Interviewer: A tryptophan set in a strand is the most distinctive residue of this site. The target is a bacterial protein with an Activator of Hsp90 ATPase homologue 1/2-like C-terminal domain, and the binder is a nanobody, numbered sequentially rather than by an antibody scheme.

The target is: MKISVEATILAPIEKVWRAYTTAEDIKQWNAASDDWHTTTAKVDLRVGGSFSSRMEAKNGSMGFDFAGTYTKIVENQLIEYSLGDRNVEVEFSKASEDSVTVRVTFDAESHYPIEQQQQGWQSILNNFKTFVETQ

The starting nanobody is: ELQLVESGGGLVQAGGSLTVSCAASGFIFSDYPMGWSRQAPGKERELVAGIDTDGITNHADTVKGRFTISRDNAKNTLYLQMNSLKPEDTAMYYCARIKPTVPLSSDHFYWGQGTQVTVSG

The two are predicted to dock like this:
């Protein structure tokens, strides 16, 4: 069961790609709500390489790693990665010289409402859009 | 079937101690970060403590130094030791499983039915 979210980001493709794949940038945009932040990030951007983000509640109550393994990379076009037994595909489509549509397609988790999963992924992508457009 | 069953709640006097526990089944317990949340009457649910798969613990500022989260992966059990209890700790306490493969908000926790802790005095 696959769900997609997307956003059109008003920036050149190289800027969008760099922001999505650079650990220090990931720390700035990778949270679904204001109650959470990413405190560290690591990226080994290659097929078979791993990424991880330490996500923590700002009130100190909770922390965990959001981590996965890259399974396909086509620079400025496509990233695929696995999150345990689930797959995520990120497509970068140049809409103009200064705009990119980013589409994230993921396998839905069965124990959470589908609408809430979509809203969470869309919120992250919206944060990403805002980050890139204000840099 | 994924289940989280809390127990150990009850009535305790202020200054006292209580341990609540959560029995987990239907998933590989050691693969998931776990946590405790609470909800007092008329208030929003509040995350109070978490423990990740490496055993790293976190506690909210409101309970730090008084509450201790722990897990026993061999028994598929999560614990919360609560010391120096105050009337404001009165709440329903919920065990929570975090799915680390979903972008986090509080809406992406799976949690049980809760156990009531009441602190009097």
């Amino acid at each position: 069961m696959k769900i997609s979210v997307e956003a059109t980001i008003l920036a050149p493709i190289e800027k969008v790609w760099r922001a999505y794949t650079t650990a220090e940038d990931i720390k700035q945009w990778n949270a679904a709500s204001d109650d959470w932040h990413t405190t560290t990030a690591k990226v080994d951007l290659r097929v078979g390489g791993s990424f991880s983000s330490r996500m923590e509640a700002k009130n100190g109550s909770m922390g965990f790693d959001f981590a996965g393994t890259y399974t396909k990379i086509v620079e400025n076009q496509l990233i695929e990665y696995s999150l345990g037994d689930r797959n995520v595909e990120v497509e970068f489509s140049k809409a103009s010289e200064d705009s990119v549509t980013v589409r994230v397609t993921f396998d839905a988790e069965s124990h959470y409402p589908i609408e809430q999963q979509q809203q969470g992924w869309q919120s992250i992508l919206n944060n990403f859009k805002t980050f890139v457009e204000t840099q | 079937e994924l289940q989280l069953v809390e127990s150990g709640g009850g009535l305790v006097q202020a200054g006292g101690s209580l341990t609540v526990s959560c029995a987990a089944s239907g998933f590989i317990f050691s693969d998931y970060p776990m946590g405790w949340s609470r909800q007092a009457p008329g208030k929003e649910r509040e995350l109070v403590a978490g423990i990740d798969t490496d055993g790293i613990t976190n506690h909210a500022d409101t309970v730090k130094g008084r509450f201790t989260i722990s897990r026993d992966n061999a028994k598929n059990t999560l614990y919360l030791q609560m010391n120096s209890l105050k009337p404001e700790d009165t709440a329903m306490y919920y065990c929570a499983r975090i799915k680390p493969t979903v972008p986090l908000s509080s809406d992406h926790f799976y949690w049980g039915q809760g156990t009531q802790v009441t602190v009097s005095g």

What are the comparisons based on?

Designer: Every structure and every change in binding is computed, with nothing measured at the bench. Each trial alters the best design so far, the template, and is judged against it.

Interviewer: With G35R, in CDR1, would you call the result a stronger or weaker binder?

Designer: Weaker, by prediction. A long, charged arginine may be hard to fit where there was only glycine, but neither design has a reliable placement on the target, so that is conjecture.

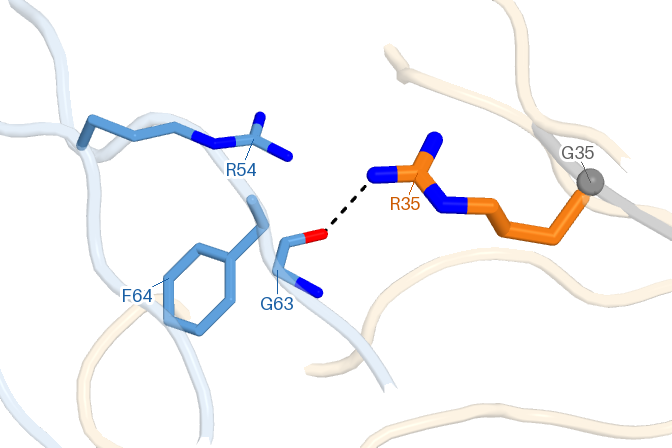
G35R near target Arg54, Gly63 and Phe64, with the old binder laid onto the new pose, the old residue gray, the new one orange and the target's residues blue. Each close-up shows one of several predicted models, with close polar atoms joined by dashes; the text goes by what most predictions agree on, which may be fewer bonds.

Interviewer: Would you keep or drop a variant combining G50A in CDR2 with P103N and F109P in CDR3?

Designer: Drop it; predicted binding suffers. CDR3 loses one proline and gains another at the cost of an aromatic ring, which could reshape it. The docking stays uncertain, and no single substitution can be blamed.

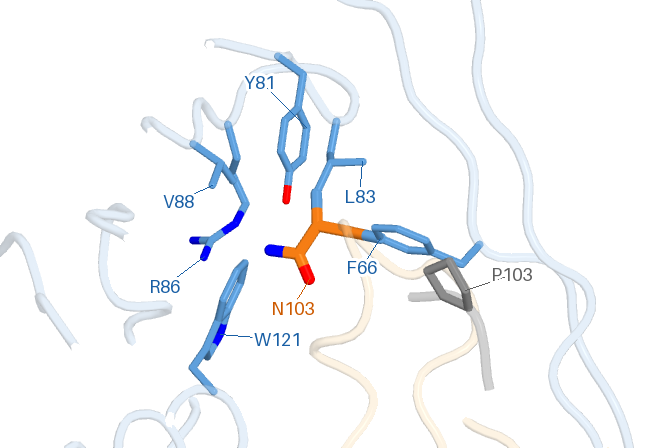
P103N near target Phe66, Leu83, Arg86 and Trp121, with the old binder laid onto the new pose.

Interviewer: Would it bind better or worse after N58T in CDR2, with P103I and H108D in CDR3?

Designer: Worse, the prediction suggests. The set adds two branched side chains and a negative charge, but there are no dependable contacts to show which matters.

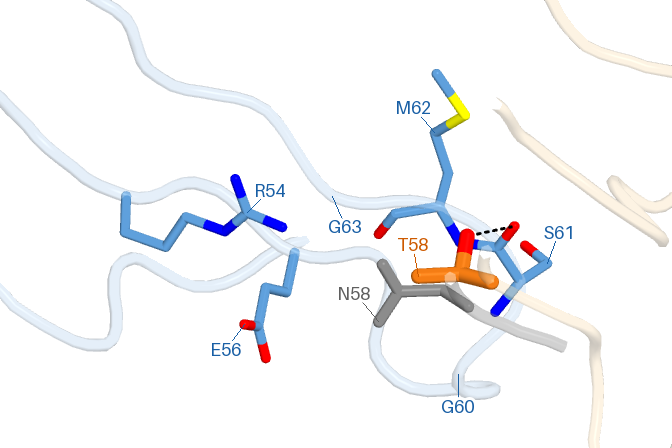
N58T beside target Arg54, Ser61 and Met62.

Interviewer: Does N58F retain, exceed or fall short of the template's binding?

Designer: It is predicted to fall short. A small polar amide becomes a large nonpolar ring, and the nanobody still finds no convincing position.

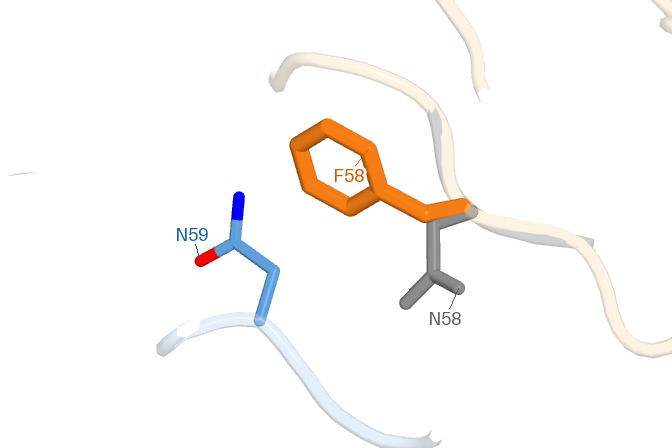
N58F near target Asn59, with the old binder laid onto the new pose.

Interviewer: Does G50M raise, lower or preserve binding?

Designer: It lowers it in the model. Both variants that give binder position 50 a side chain fare worse, so space may be tight there, though the uncertain structures can't confirm it.

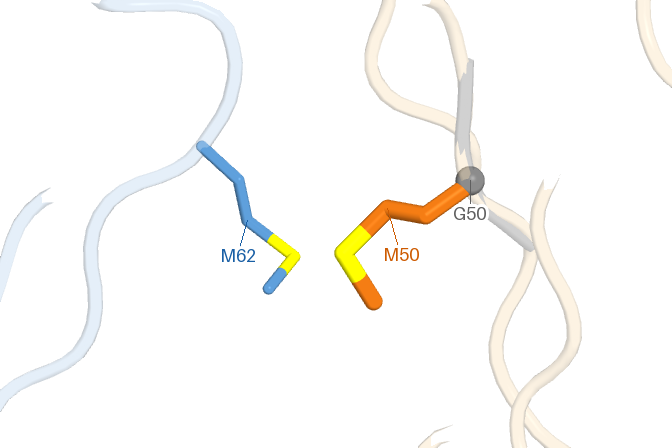
G50M near target Met62, with the old binder laid onto the new pose.

Interviewer: Does L104F, in CDR3, make a stronger or weaker binder?

Designer: Neither; predicted binding is comparable. One hydrophobic side chain replaces another, and how the two proteins meet remains unresolved.

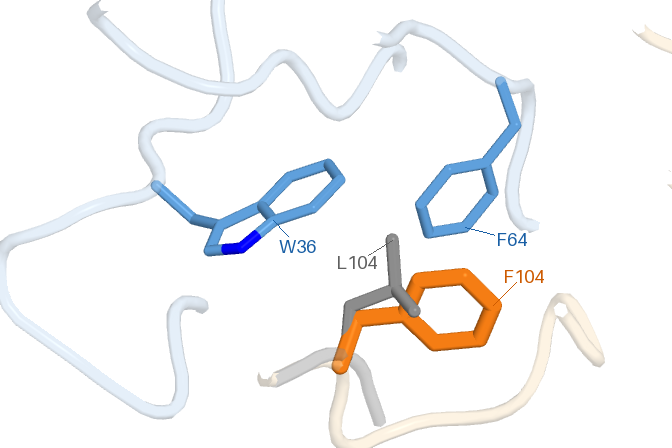
L104F beside target Trp36 and Phe64.

Interviewer: Would you keep N58L or drop it?

Designer: Either way; computed binding doesn't shift. Leucine is roughly asparagine's size without the polarity, and the placement is still doubtful. The starting design remains the template.

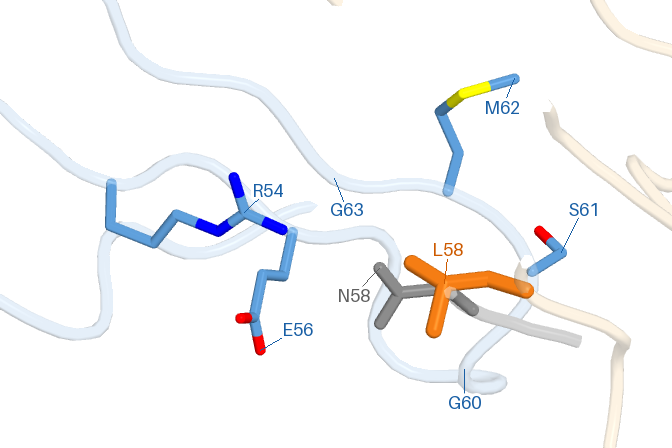
N58L beside target Arg54, Ser61 and Met62.

Interviewer: Would the nanobody bind better or worse after N58H?

Designer: Better, by prediction, and it now has a well-defined position on the target. Binder His58 rests against target Ser61 and Met62, where a loop runs into a strand. A compact, polar ring may suit that partly polar edge in a way phenylalanine and leucine do not, at least in this background. This becomes the template.

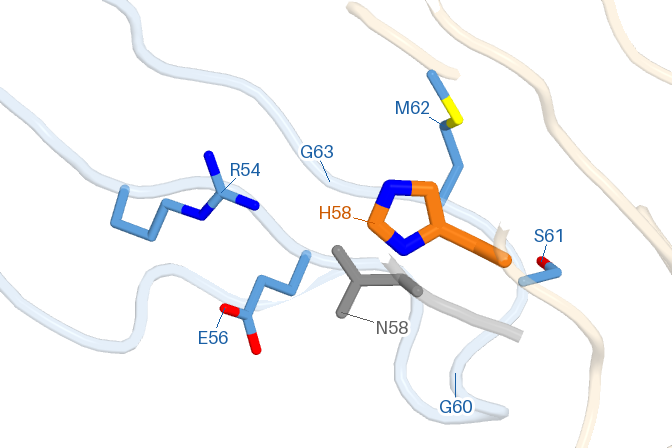
N58H beside target Gly60, Ser61, Met62 and Gly63.

Interviewer: Does H108D alone retain, exceed or fall short of that binding?

Designer: It falls short in the model. Binder His108 lies against target Tyr112 and Gly120, with a backbone hydrogen bond to Tyr112. With aspartate, the reliable placement is lost. My inference is that a negative charge is poorly accommodated against that aromatic ring and the adjoining helix.

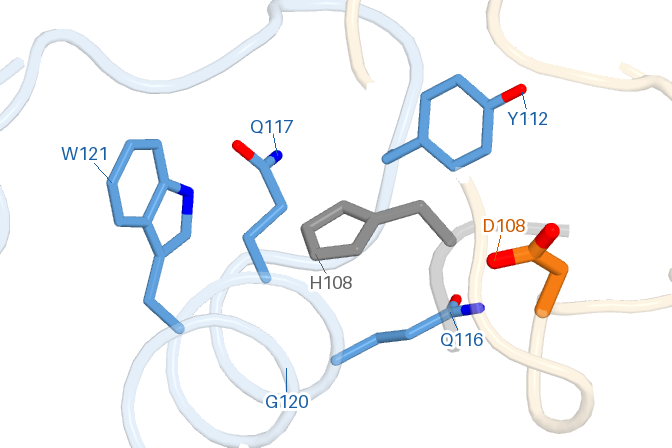
H108D near target Tyr112, Gln116 and Gly120, with the variant laid onto the earlier design's pose.

Interviewer: Does L104P raise, lower or preserve binding?

Designer: It is expected to preserve it. Binder Leu104 touches Trp121 and Ile124 on the target's helix, whereas proline meets Trp36, Met55 and Phe64 on its strands. Trading one hydrophobic patch for another apparently comes out even, so the template keeps leucine.

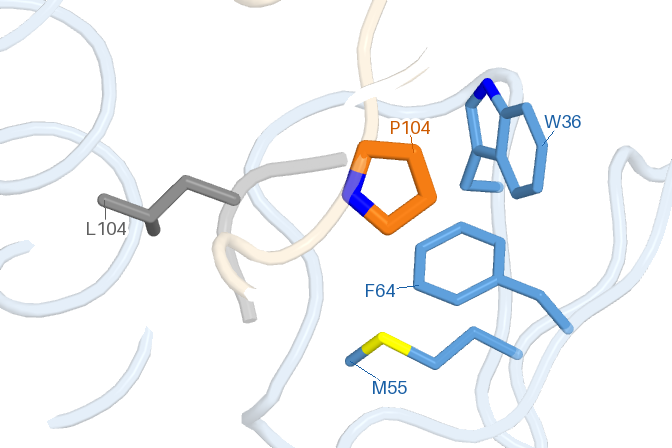
L104P among target Trp36, Met55 and Phe64, with the old binder laid onto the new pose.

Interviewer: With I51V, in CDR2, is the binder stronger or weaker?

Designer: Neither, as modelled. Isoleucine and valine both only graze target Met62, so the missing methyl group probably has little to do. The template stands.

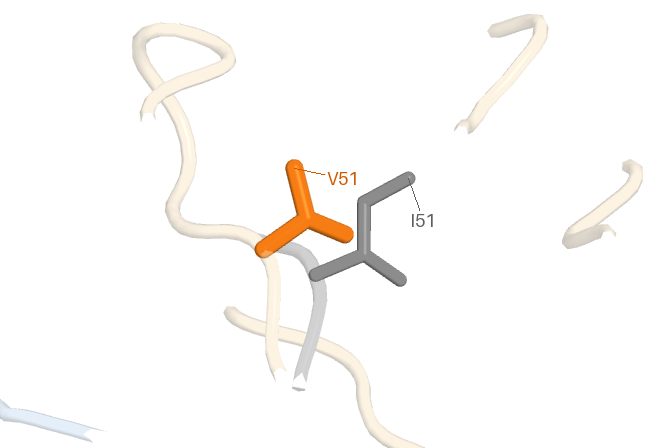
I51V, with no target residue close enough to be drawn.

Interviewer: Would you keep or drop L104W?

Designer: Either way; predicted binding is about level. Like proline, tryptophan contacts target Trp36, Met55 and Phe64 in place of Trp121 and Ile124. The extra bulk brings no evident reward, and leucine stays.

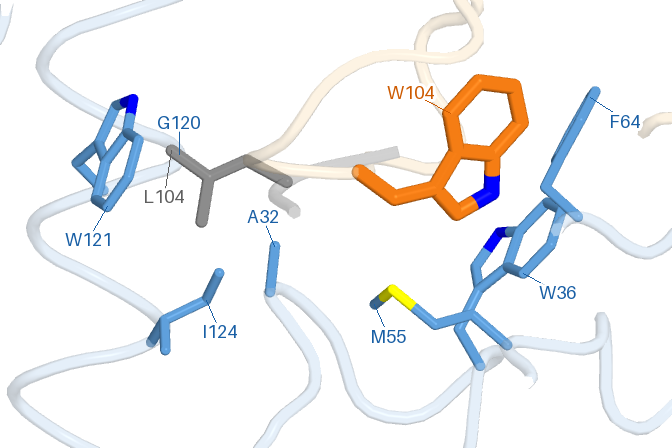
L104W among target Trp36, Met55, Phe64, Trp121 and Ile124.

Interviewer: Would binding be better or worse after H108N?

Designer: Far better, by prediction. Binder Asn108 gives up the contact with target Gly120 but stays against Tyr112 and hydrogen-bonds to it. Elsewhere, binder Pro33 gains contact with target Phe64, and binder Val102 with target Phe66 and Leu83.

Asparagine is close to aspartate in shape, but it is neutral and can donate hydrogen bonds, which may explain their opposite outcomes. Being smaller than histidine, it may also let CDR3 settle against the hydrophobic strands. This is the new template.

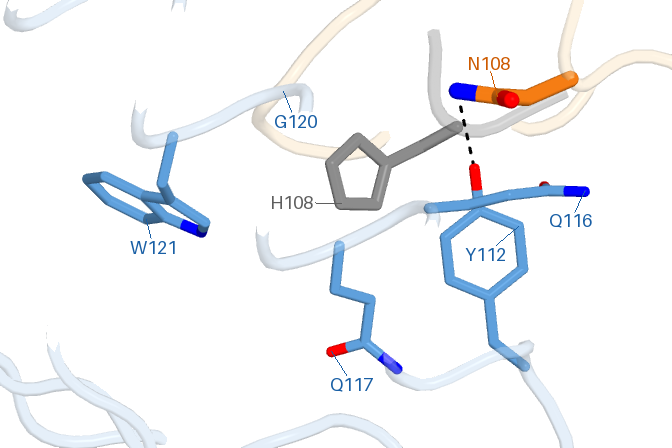
H108N beside target Tyr112, Gln116, Gln117 and Gly120.

Interviewer: Does L104M retain, exceed or fall short of this template's binding?

Designer: It falls short, as computed. In this template, binder Leu104 sits against target Trp36, Met55, Phe64 and Phe66. Methionine loses Phe66, and binder Asn108 loses both its hydrogen bond and its packing with target Tyr112. Earlier templates tolerate other hydrophobic residues here, so perhaps this arrangement of CDR3 is more sensitive to shape.

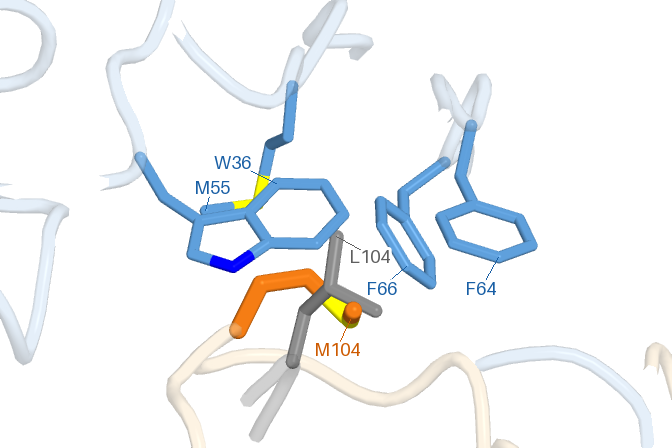
L104M among target Trp36, Met55, Phe64 and Phe66.

Interviewer: Does P103K raise, lower or preserve binding?

Designer: It lowers predicted binding sharply. Binder Pro103 fits against Gly120 and Trp121 on the target's helix, while lysine meets target Phe66 instead. Binder Leu104 also loses target Trp36 and Phe64, and binder Ser106 loses its hydrogen bond to target Asp35. A flexible, charged chain in place of a rigid ring plausibly unsettles the loop in these hydrophobic surroundings.

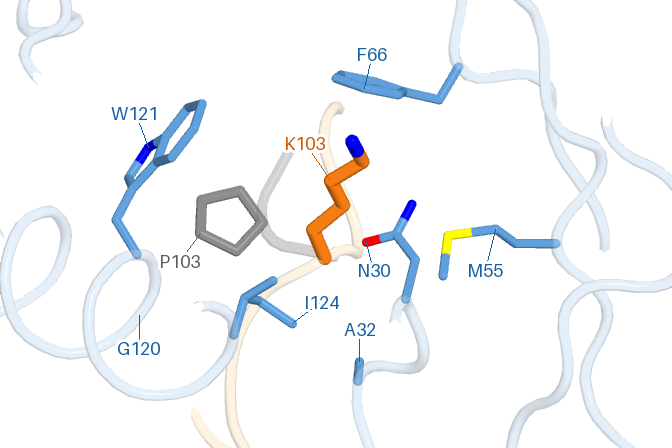
P103K near target Phe66, Gly120, Trp121 and Ile124.

Interviewer: Take D52R in CDR2 with I98L and S106G in CDR3. Stronger or weaker?

Designer: Much weaker in the model, with no trustworthy placement left. In the template, binder Asp52 brushes target Met62, binder Ile98 lies against target Met62 and Phe64, and binder Ser106 hydrogen-bonds to target Asp35 and Trp36. A charge is reversed, a branch moved and a hydroxyl removed all at once, so their effects can't be separated. The template is unchanged.

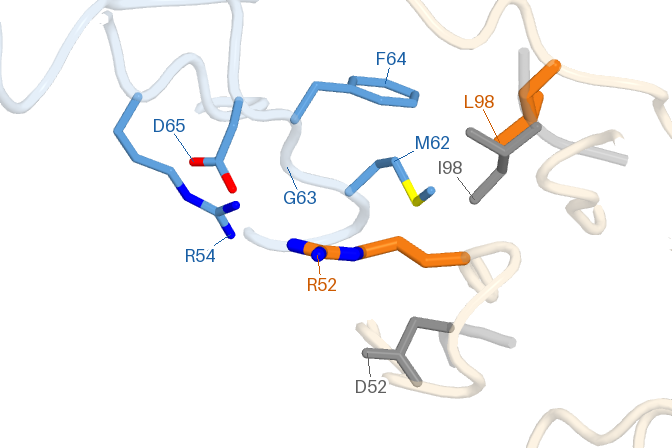
I98L and D52R near target Arg54, Met62, Phe64 and Asp65.

Interviewer: Would you keep or drop T57P and H58N in CDR2, together with K99D in CDR3?

Designer: Keep them; predicted binding improves. At binder position 99, lysine forms a salt bridge with target Glu109. Aspartate pairs with target Arg86 instead and still touches Tyr112, although it sits near the like charge of Glu109. Binder position 57 has no consistent contact before or after. At binder position 58, histidine's packing gives way to asparagine's light touch on target Arg54 and Gly60 through Gly63.

The framework contacts shift too. Binder Leu2 gains target His111, binder Leu47 trades its packing and backbone hydrogen bond with target Ser61 for contact with Met62, and binder Ala60 moves from target Asn59 to Ser61. The new salt bridge may help, but no substitution is isolated. Histidine at 58 is evidently dispensable in this combination.

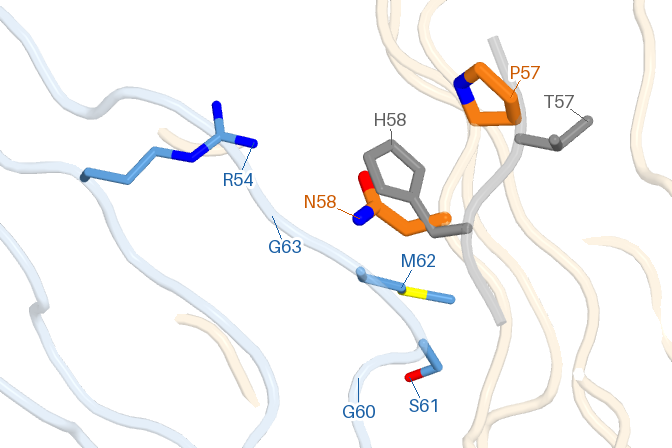
H58N and T57P near target Arg54, Gly60, Ser61 and Met62.

Interviewer: Which design ranks best overall?

Designer: That one, which is predicted to bind far better than the start and has a confidently modelled interface. It carries T57P, K99D and H108N, with position 58 back at asparagine.

Its sequence is: ELQLVESGGGLVQAGGSLTVSCAASGFIFSDYPMGWSRQAPGKERELVAGIDTDGIPNHADTVKGRFTISRDNAKNTLYLQMNSLKPEDTAMYYCARIDPTVPLSSDNFYWGQGTQVTVSG

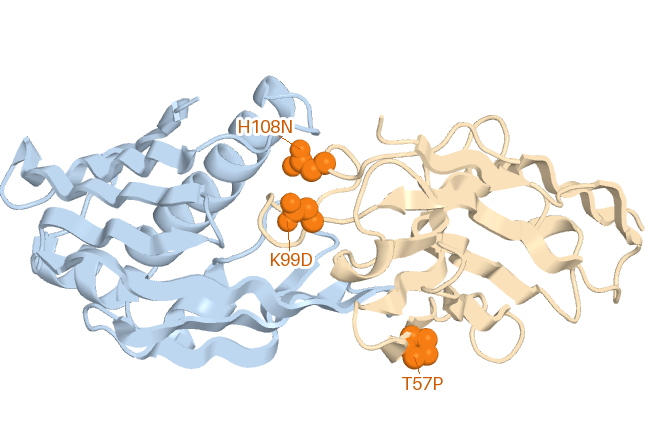
The whole final complex, with the target pale blue, the binder pale orange and the side chains that differ from the start as orange spheres.

Interviewer: What does this target want from a binder?

Designer: The predictions favor a CDR3 that covers the target's hydrophobic strands and helix with nonpolar side chains. Binder Ile98 and Pro100 meet target Phe64, as does Pro33 from CDR1. Binder Leu104 and Phe109 share target Trp36, the strand tryptophan, and reach Met55 and Met62 respectively. Binder Pro103 fits against target Gly120, Trp121 and Ile124.

Around that core, they favor matched polar partners. Binder Arg97 pairs with target Glu109, and binder Asp99 and Thr101 engage target Arg86. The clearest single gain is a small neutral amide at binder position 108, which in the final complex hydrogen-bonds to the backbone of target Gln116 and Gln117. Binder Gly50 and Asp61 hold the target's loop, backbone to backbone, at Ser61 and Asn59.

On the binder, the predictions argue against aspartate at 108, lysine at 103 and, less securely, large side chains replacing the glycines at 35 and 50. Position 104 accepts several hydrophobic shapes in earlier templates, but with Asn108 present, leucine is favored over methionine.